Biochemist: What surface does this minibinder cover? The target is an inner membrane protein from Enterobacterales, possibly just one domain of it.

Target sequence: MSNQKILSELLVKFPFIKVKDVTDFMDTILLIIPINKIVPLSASNSITKRQISLLVKRITEKLNVRVLISYSPFSDKDNIEAALVALARSNFKKGKISDLNLSFFDSQNAVLYVFCKNLTLSEREKWESLVVGILNGFNIKVTSFVYEAKNNPEPTMMVILRAAKKCQPFDLPRLFSQLDNGDYHIESLDWLNGKLDNLRKKGFLLRSHDGTYRMTLSGLEIVPVTKSRQSSDIERVLYLARKHL

Starting binder: SEFQRTKQFIKDLLAEYLDKYDETDAAIKRGPTDDLYDMNSDHFAIIKLLTMALNKQDAQEAAARGQ

This is the structural model for those sequences.
């Protein structure tokens, strides 16, 4: 039985609970629970703290995953979280902070989960100062930061092809260097070589006589440029932003 | 005041990210890449958040003056 099917069955009584994956954390899921659905006594279309504890226990046992609870008090939470992830990407090496989540005790007080690699003391001080400064503007107090070290996943086919696109023509050491930035677990060069051979057999890579690889047209087609310049609404937002200065 | 320090902190960041957005936008015009689009999109998301925070601060100032 698939994990999605098991989760669907366990959550059938609580359709208001959202399940969210944590970027780059394969062994962790978030249950997002609206604060207004938490009640002291069992009732329809609601959940008690005891029921939450039992649900976490059952999901953990059935799926062998870490379950984290996050509370959602208002509509801006997702936007704030997404922008803070963008801030993290702008201030640290790619993948150093992979995901974030605010869990609220009430409308003003929250814990920030930080899903990351090891951050130095200096990096943590910088990060916390930025977050506190910004969230003060929203009247949100972060009472604590919880740093969750990630398990490094193996790179997927798409991850490998994106790296290949950036560094082609490449040999095995060059591709390894592109991938070995702390985001991925690469067991050995032999493992990576096996993945390259599979991609070559699938028609996504060509190998030259000198041992270097290039992407085929088929490989480039499945790794397209998907980003484009944003609409004229960007210009309005930038205009309004500059007026504050 | 603590209020003015918060507002000034956010304004300083906004100016920084407006500059970063302009730099990546110019780089896209010279030679677009997925990384540049990703950076530019991130800078815009940060600018939008900082603007929302400043709008909230301005609304609170106006309410306080109107008493």
């Amino acid at each position: 039985m698939s994990n999605q099917k098991i989760l669907s069955e366990l959550l059938v009584k609580f359709p208001f609970i959202k399940v969210k994956d944590v970027t780059d954390f394969m062994d962790t899921i978030l249950l997002i629970i609206p604060i207004n659905k938490i009640v002291p006594l069992s009732a329809s279309n609601s959940i008690t703290k005891r029921q939450i504890s039992l649900l976490v226990k059952r999901i953990t046992e059935k799926l062998n995953v870490r379950v984290l609870i996050s509370y959602s008090p208002f509509s801006d939470k997702d936007n704030i979280e997404a922008a803070l992830v963008a801030l993290a990407r702008s201030n640290f090496k790619k993948g150093k902070i992979s995901d974030l989540n605010l869990s609220f005790f009430d409308s003003q007080n929250a814990v920030l989960y930080v899903f990351c690699k090891n951050l130095t003391l200096s990096e943590r001080e910088k990060w916390e100062s930025l977050v506190v400064g910004i969230l003060n503007g929203f009247n949100i107090k972060v009472t604590s930061f919880v740093y969750e070290a990630k398990n490094n996943p193996e790179p997927t086919m798409m991850v490998i092809l994106r790296a290949a696109k950036k560094c082609q023509p490449f040999d095995l050491p060059r591709l390894f260097s592109q991938l070995d930035n702390g985001d991925y677990h690469i067991e050995s060069l032999d493992w990576l070589n096996g993945k390259l051979d599979n991609l070559r057999k699938k028609g996504f890579l060509l190998r030259s006589h000198d041992g270097t690889y290039r992407m085929t047209l088929s490989g480039l087609e499945i790794v397209p440029v998907t980003k484009s310049r944003q609409s004229s609404d960007i210009e309005r937002v930038l205009y309004l932003a500059r007026k504050h200065l | 005041s603590e209020f003015q320090r918060t507002k000034q902190f956010i304004k300083d960041l906004l100016a920084e990210y407006l500059d970063k957005y302009d730099e990546t936008d110019a780089a896209i015009k010279r030679g677009p890449t997925d990384d540049l689009y990703d950076m530019n999109s991130d800078h815009f998301a940060i600018i939008k958040l900082l603007t929302m925070a400043l709008n909230k601060q301005d609304a609170q100032e106006a309410a306080a003056r109107g008493q």

Structural biologist: Its two helices cover a largely hydrophobic, helical patch formed by target residues Ile80 to Asn91 and Leu130 to Phe138. They also reach target Lys166 and the stretch from Lys227 to Leu245. All structures and binding outcomes here are computed, not measured.

Biochemist: What does K56V do in the binder's second helix?

Structural biologist: Predicted affinity increases. Both lysine and valine rest against target Phe138, so a compact, uncharged side chain may simply suit that ring better. The mutation is carried forward.

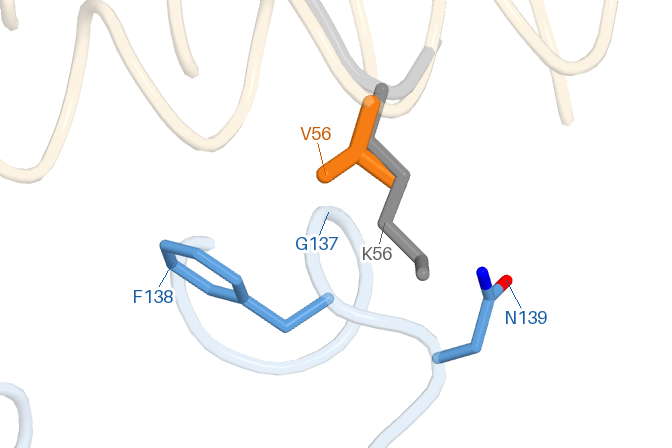
K56V beside target Gly137, Phe138 and Asn139, with the old side chain in gray, the new in orange and target residues in blue. Only one of the repeated predictions is pictured each time, with dashes for its possible hydrogen bonds; the description keeps to bonds found in a majority of the models.

Biochemist: And F9I with I10F, in the first helix?

Structural biologist: Computed binding goes down sharply against the best design so far. Binder Phe9 had covered target Leu130 and Gly133, while Ile10 grazed target Gly133, Ile134 and Gly137. The variant cannot be placed reliably, and neither mutation can be blamed alone.

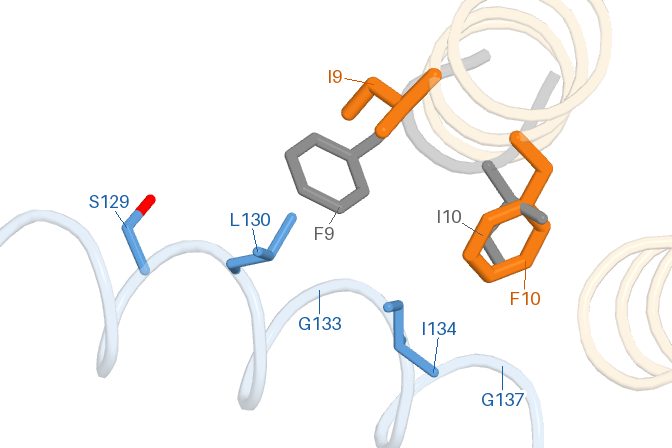
F9I and I10F with target Leu130, Gly133, Ile134 and Gly137.

Biochemist: What about F9K?

Structural biologist: It underperforms in silico. Lysine makes no lasting contact where the ring met target Leu130 and Gly133. A flexible, charged chain is probably a poor cover for that nonpolar spot.

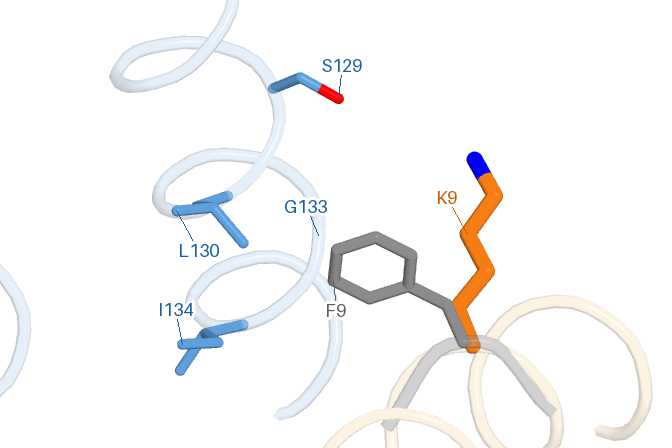
F9K with target Ser129, Leu130, Gly133 and Ile134.

Biochemist: How does V56F compare?

Structural biologist: Predicted affinity is about the same. Phenylalanine still touches target Phe138 and also reaches Asn139, but binder Gln60 loses its hydrogen bond to that asparagine. These changes may cancel, and Val56 stays.

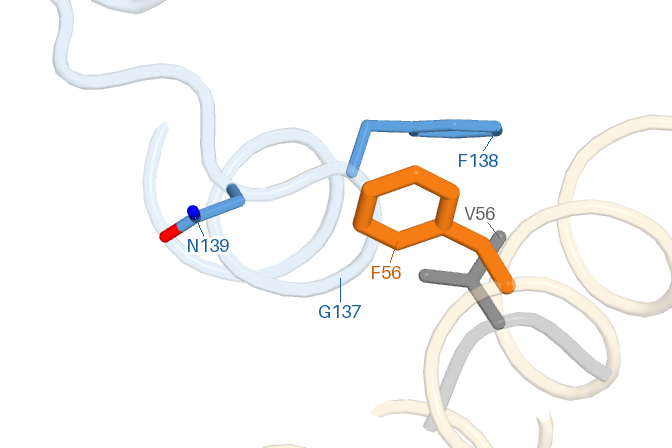
V56F with target Gly137, Phe138 and Asn139.

Biochemist: What happens with L14P?

Structural biologist: Predicted affinity decreases greatly, and no dependable bound structure emerges. Binder Leu14 touches target Ala241 in the starting design but has no consistent partner in the best design so far. The likely problem is the backbone, since proline lacks the amide hydrogen needed within the first helix.

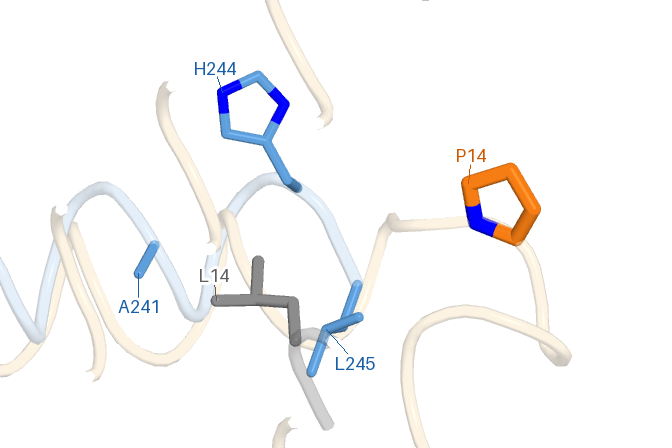
L14P, overlaid on the earlier design's pose, with target Ala241, His244 and Leu245.

Biochemist: And Q60S, late in the second helix?

Structural biologist: It outperforms the best design so far in silico. Serine preserves glutamine's hydrogen bond to target Asn139, while binder Gln57 gains hydrogen bonds to Asn139 and the backbone of target Asn136. The shorter side chain may leave Gln57 room to settle. Ser60 is kept alongside Val56.

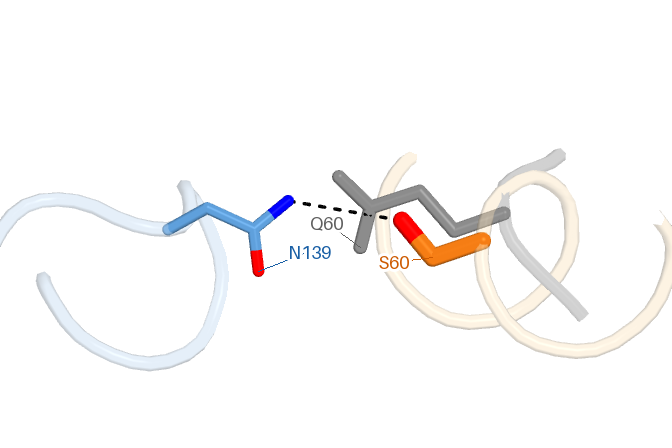
Q60S with target Asn139.

Biochemist: How does F9L fare?

Structural biologist: Computed binding goes down a long way. Leucine still touches target Gly133 but misses Leu130. Farther off, binder Gln57 and Ser60 lose their hydrogen bonds to target Asn139, and Gln57 its bond to the Asn136 backbone. Being hydrophobic is apparently not enough here without the ring's reach.

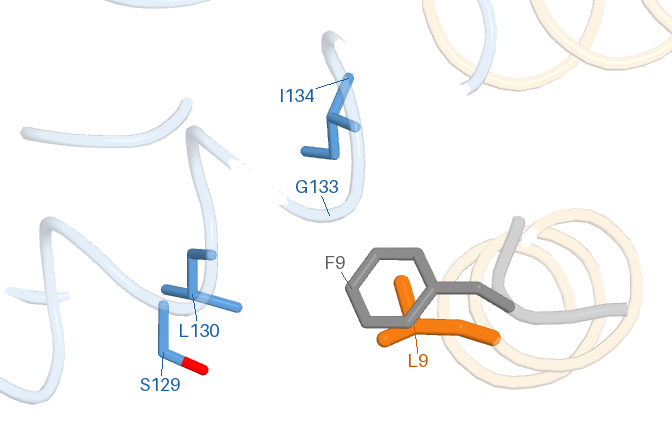
F9L with target Ser129, Leu130, Gly133 and Ile134.

Biochemist: What about N55D with Q57M, in the second helix?

Structural biologist: The pair underperforms badly in silico. Aspartate retains the hydrogen bond to target His244. Methionine still lies against target Gly137 but cannot reproduce glutamine's bonds to Asn139 and the Asn136 and Gly137 backbones. Binder Ser60 also releases Asn139, although Ile10 gains contact with target Ile134. The lost network is a plausible cause, but Q57M is not tested alone.

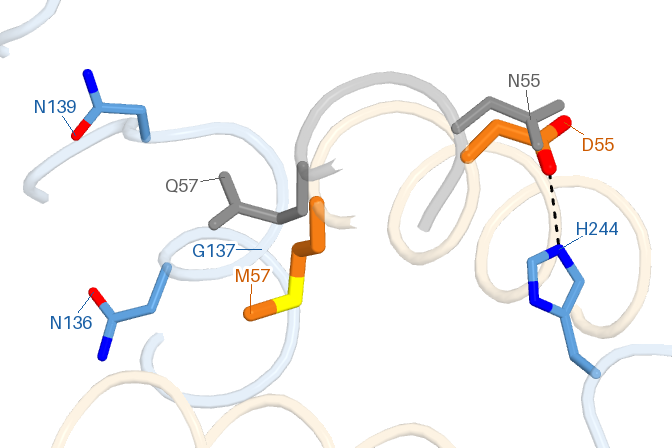
N55D and Q57M with target Asn136, Gly137, Asn139 and His244.

Biochemist: And I46N with I47F, in the same helix?

Structural biologist: Predicted affinity decreases steeply, leaving the binder's placement uncertain. Its Ile46 had sat against target Ala86 and Leu87, and its Ile47 against target Leu238. A polar amide on a nonpolar surface could be responsible, as could the added bulk next door.

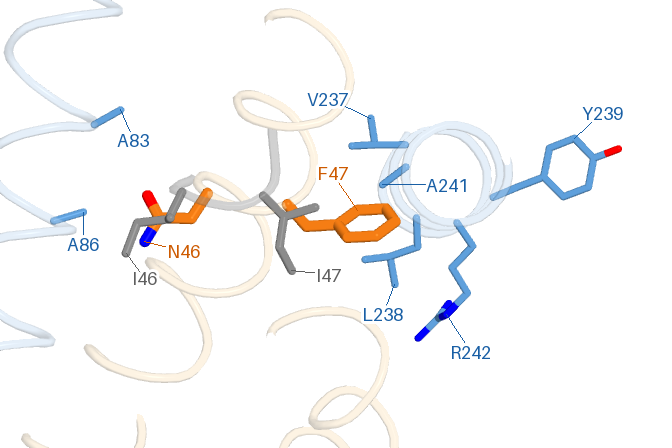
I46N and I47F, overlaid on the earlier design's pose, with target residues including Ala83, Ala86 and Leu238.

Biochemist: What do I10M and D42S do together?

Structural biologist: Computed binding goes down heavily, with no trustworthy arrangement to inspect. Binder Ile10 had only brushed the target around Ile134, whereas Asp42, in the second helix, touched target Ala86 and formed a salt bridge with Arg89. Serine cannot supply that charge, though methionine may contribute to the loss too.

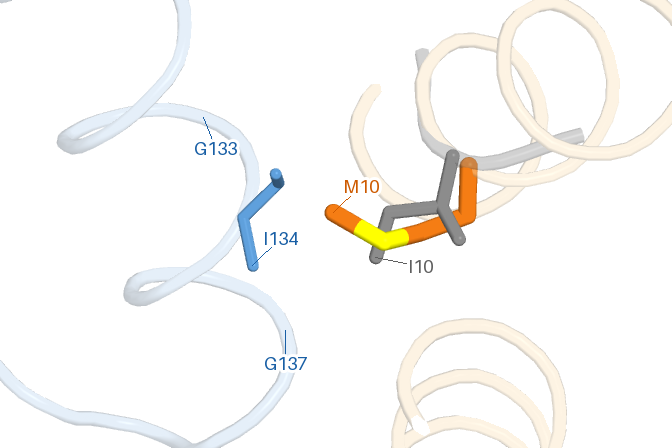
I10M with target Gly133, Ile134 and Gly137.

Biochemist: And F9S?

Structural biologist: Predicted affinity decreases. Serine gives up the contacts with target Leu130 and Gly133, again suggesting that the large ring matters. The local contacts do not explain why serine costs less than leucine.

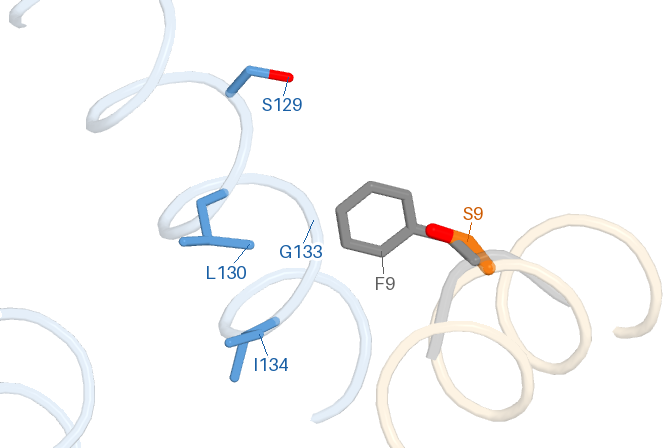
F9S with target Ser129, Leu130, Gly133 and Ile134.

Biochemist: How about D25P in the first helix with K48L in the second?

Structural biologist: Computed binding is essentially unchanged. Binder Asp25's salt bridge to target Arg229 disappears, as do the contacts of Lys48 with target Val237 and Phe9 with target Leu130. Perhaps in compensation, binder Arg30 bonds to the backbone of target Arg89, and binder Asp34 forms a salt bridge with target Lys94. Neither mutation is kept.

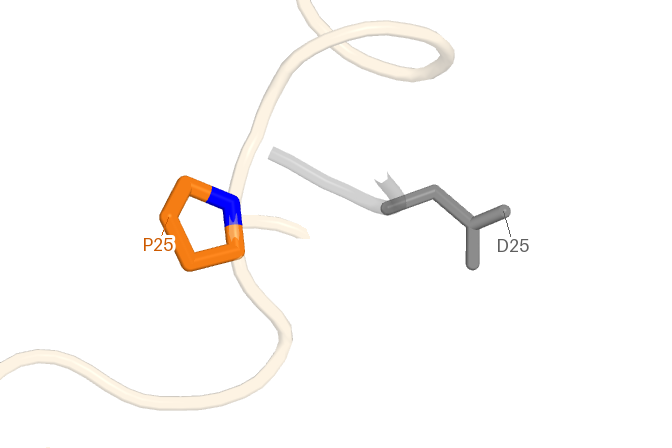
D25P, with the old binder overlaid on the new pose and no target residue near enough to draw.

Biochemist: What does L54F do?

Structural biologist: Predicted affinity holds roughly level. Either side chain leans from the second helix onto target His244, so a ring seems to add little. Leu54 stays.

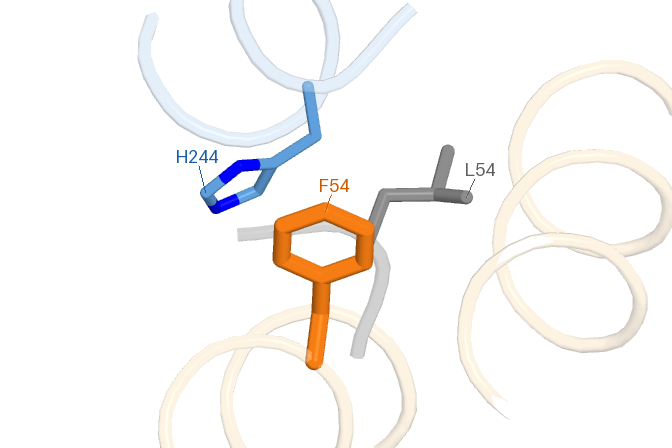
L54F with target His244.

Biochemist: And nearby, N55S with D58L?

Structural biologist: This variant underperforms in silico. Binder Asn55 had hydrogen-bonded to target His244, which Asp58 only skimmed, and neither replacement holds a contact. Losing that bond may matter, or leucine may be unfavorably exposed.

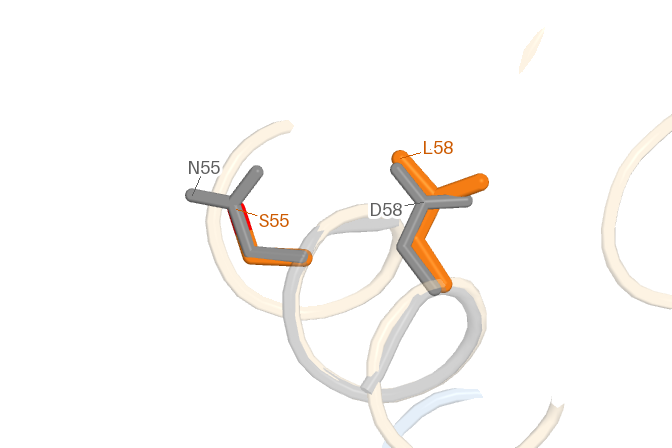
N55S and D58L, with the old binder overlaid on the new pose and no target residue within drawing range.

Biochemist: What about A53L?

Structural biologist: Predicted affinity decreases drastically, and the variant has no well-defined position on the target. Binder Ala53 tucks against target Gly137 and Phe138. Glycine lets helices approach closely, so there is probably no room for leucine.

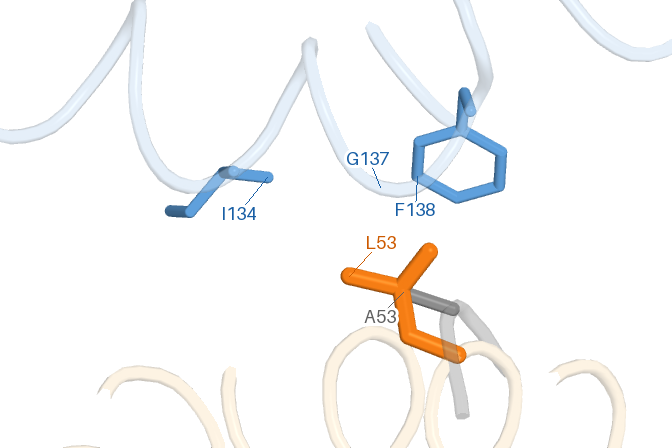
A53L with target Ile134, Gly137 and Phe138.

Biochemist: How do D25S and N40L fare?

Structural biologist: Computed binding goes up, and both are kept. Binder Asp25 had formed a salt bridge with target Arg229, which Asn40, in the second helix, scarcely reached. Neither new residue engages the target consistently, so the contacts do not explain the gain. Leucine favors helices more than asparagine does, but its contribution is not isolated.

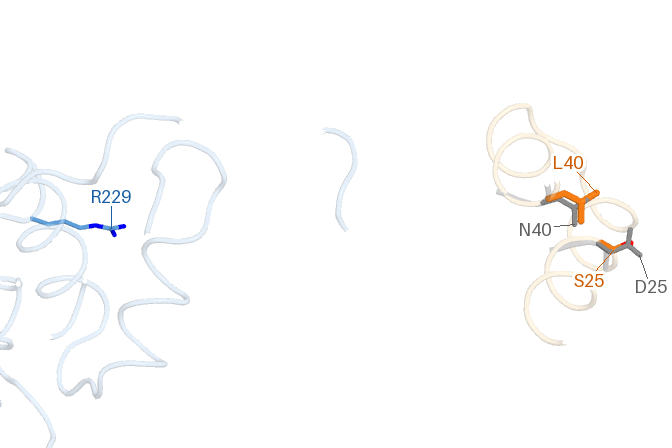
D25S and N40L with target Arg229.

Biochemist: And L13V with I46M?

Structural biologist: The variant underperforms by a wide margin in silico. Binder Leu13 had nestled against target Leu130 and Ile134, which valine hardly reaches. Methionine keeps target Ala86 and Leu87 and adds Ala83, but the binder shifts and its Leu49 loses target Ile134. Shortening one side chain while lengthening another may upset the fit of the two helices.

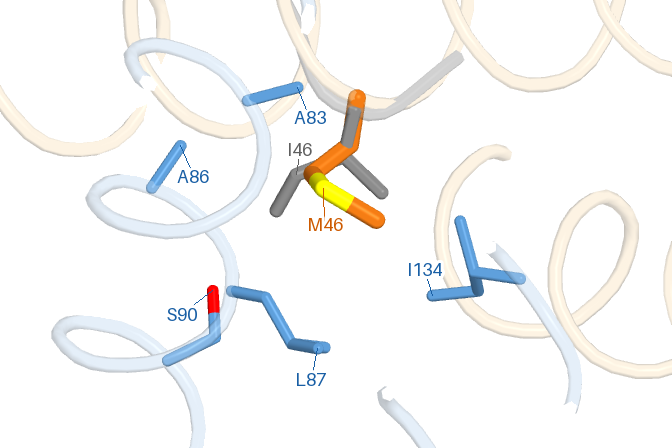
I46M with target Ala83, Ala86, Leu87, Ser90 and Ile134.

Biochemist: Which design comes out best overall?

Structural biologist: The one carrying K56V, Q60S, D25S and N40L. It far outperforms the start in silico, and its interface is predicted with confidence.

Its sequence: SEFQRTKQFIKDLLAEYLDKYDETSAAIKRGPTDDLYDMLSDHFAIIKLLTMALNVQDASEAAARGQ

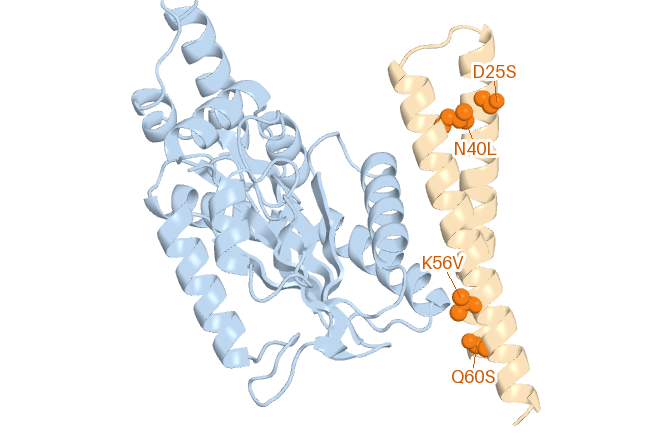
The whole final complex, with the target pale blue, the binder pale orange and side chains that differ from the start as orange spheres.

Biochemist: So what does this target want from a binder?

Structural biologist: The predictions favor a closely fitted hydrophobic center. That means an aromatic Phe9 over target Leu130 and Gly133, aliphatic Leu13, Ile46, Leu49 and Leu50 around target Leu87 and Ile134, a small Ala53 against target Gly137, and a nonpolar residue at 56 beside target Phe138.

Around that center, they favor matched polar groups. Binder Tyr17 bonds to target Ser90 and Asn91, acidic Asp42 pairs with target Arg89, and Gln57 with a short Ser60 bonds along target Asn136 to Asn139. Several of these preferences rest only on contacts or paired mutations. The salt bridge to target Arg229 appears dispensable.

The predictions disfavor losing the ring at binder position 9, adding bulk at 53 and placing proline at 14. Less directly, they argue against disturbing the fit at 13 and 46 or removing the polar contacts at 42, 55 and 57.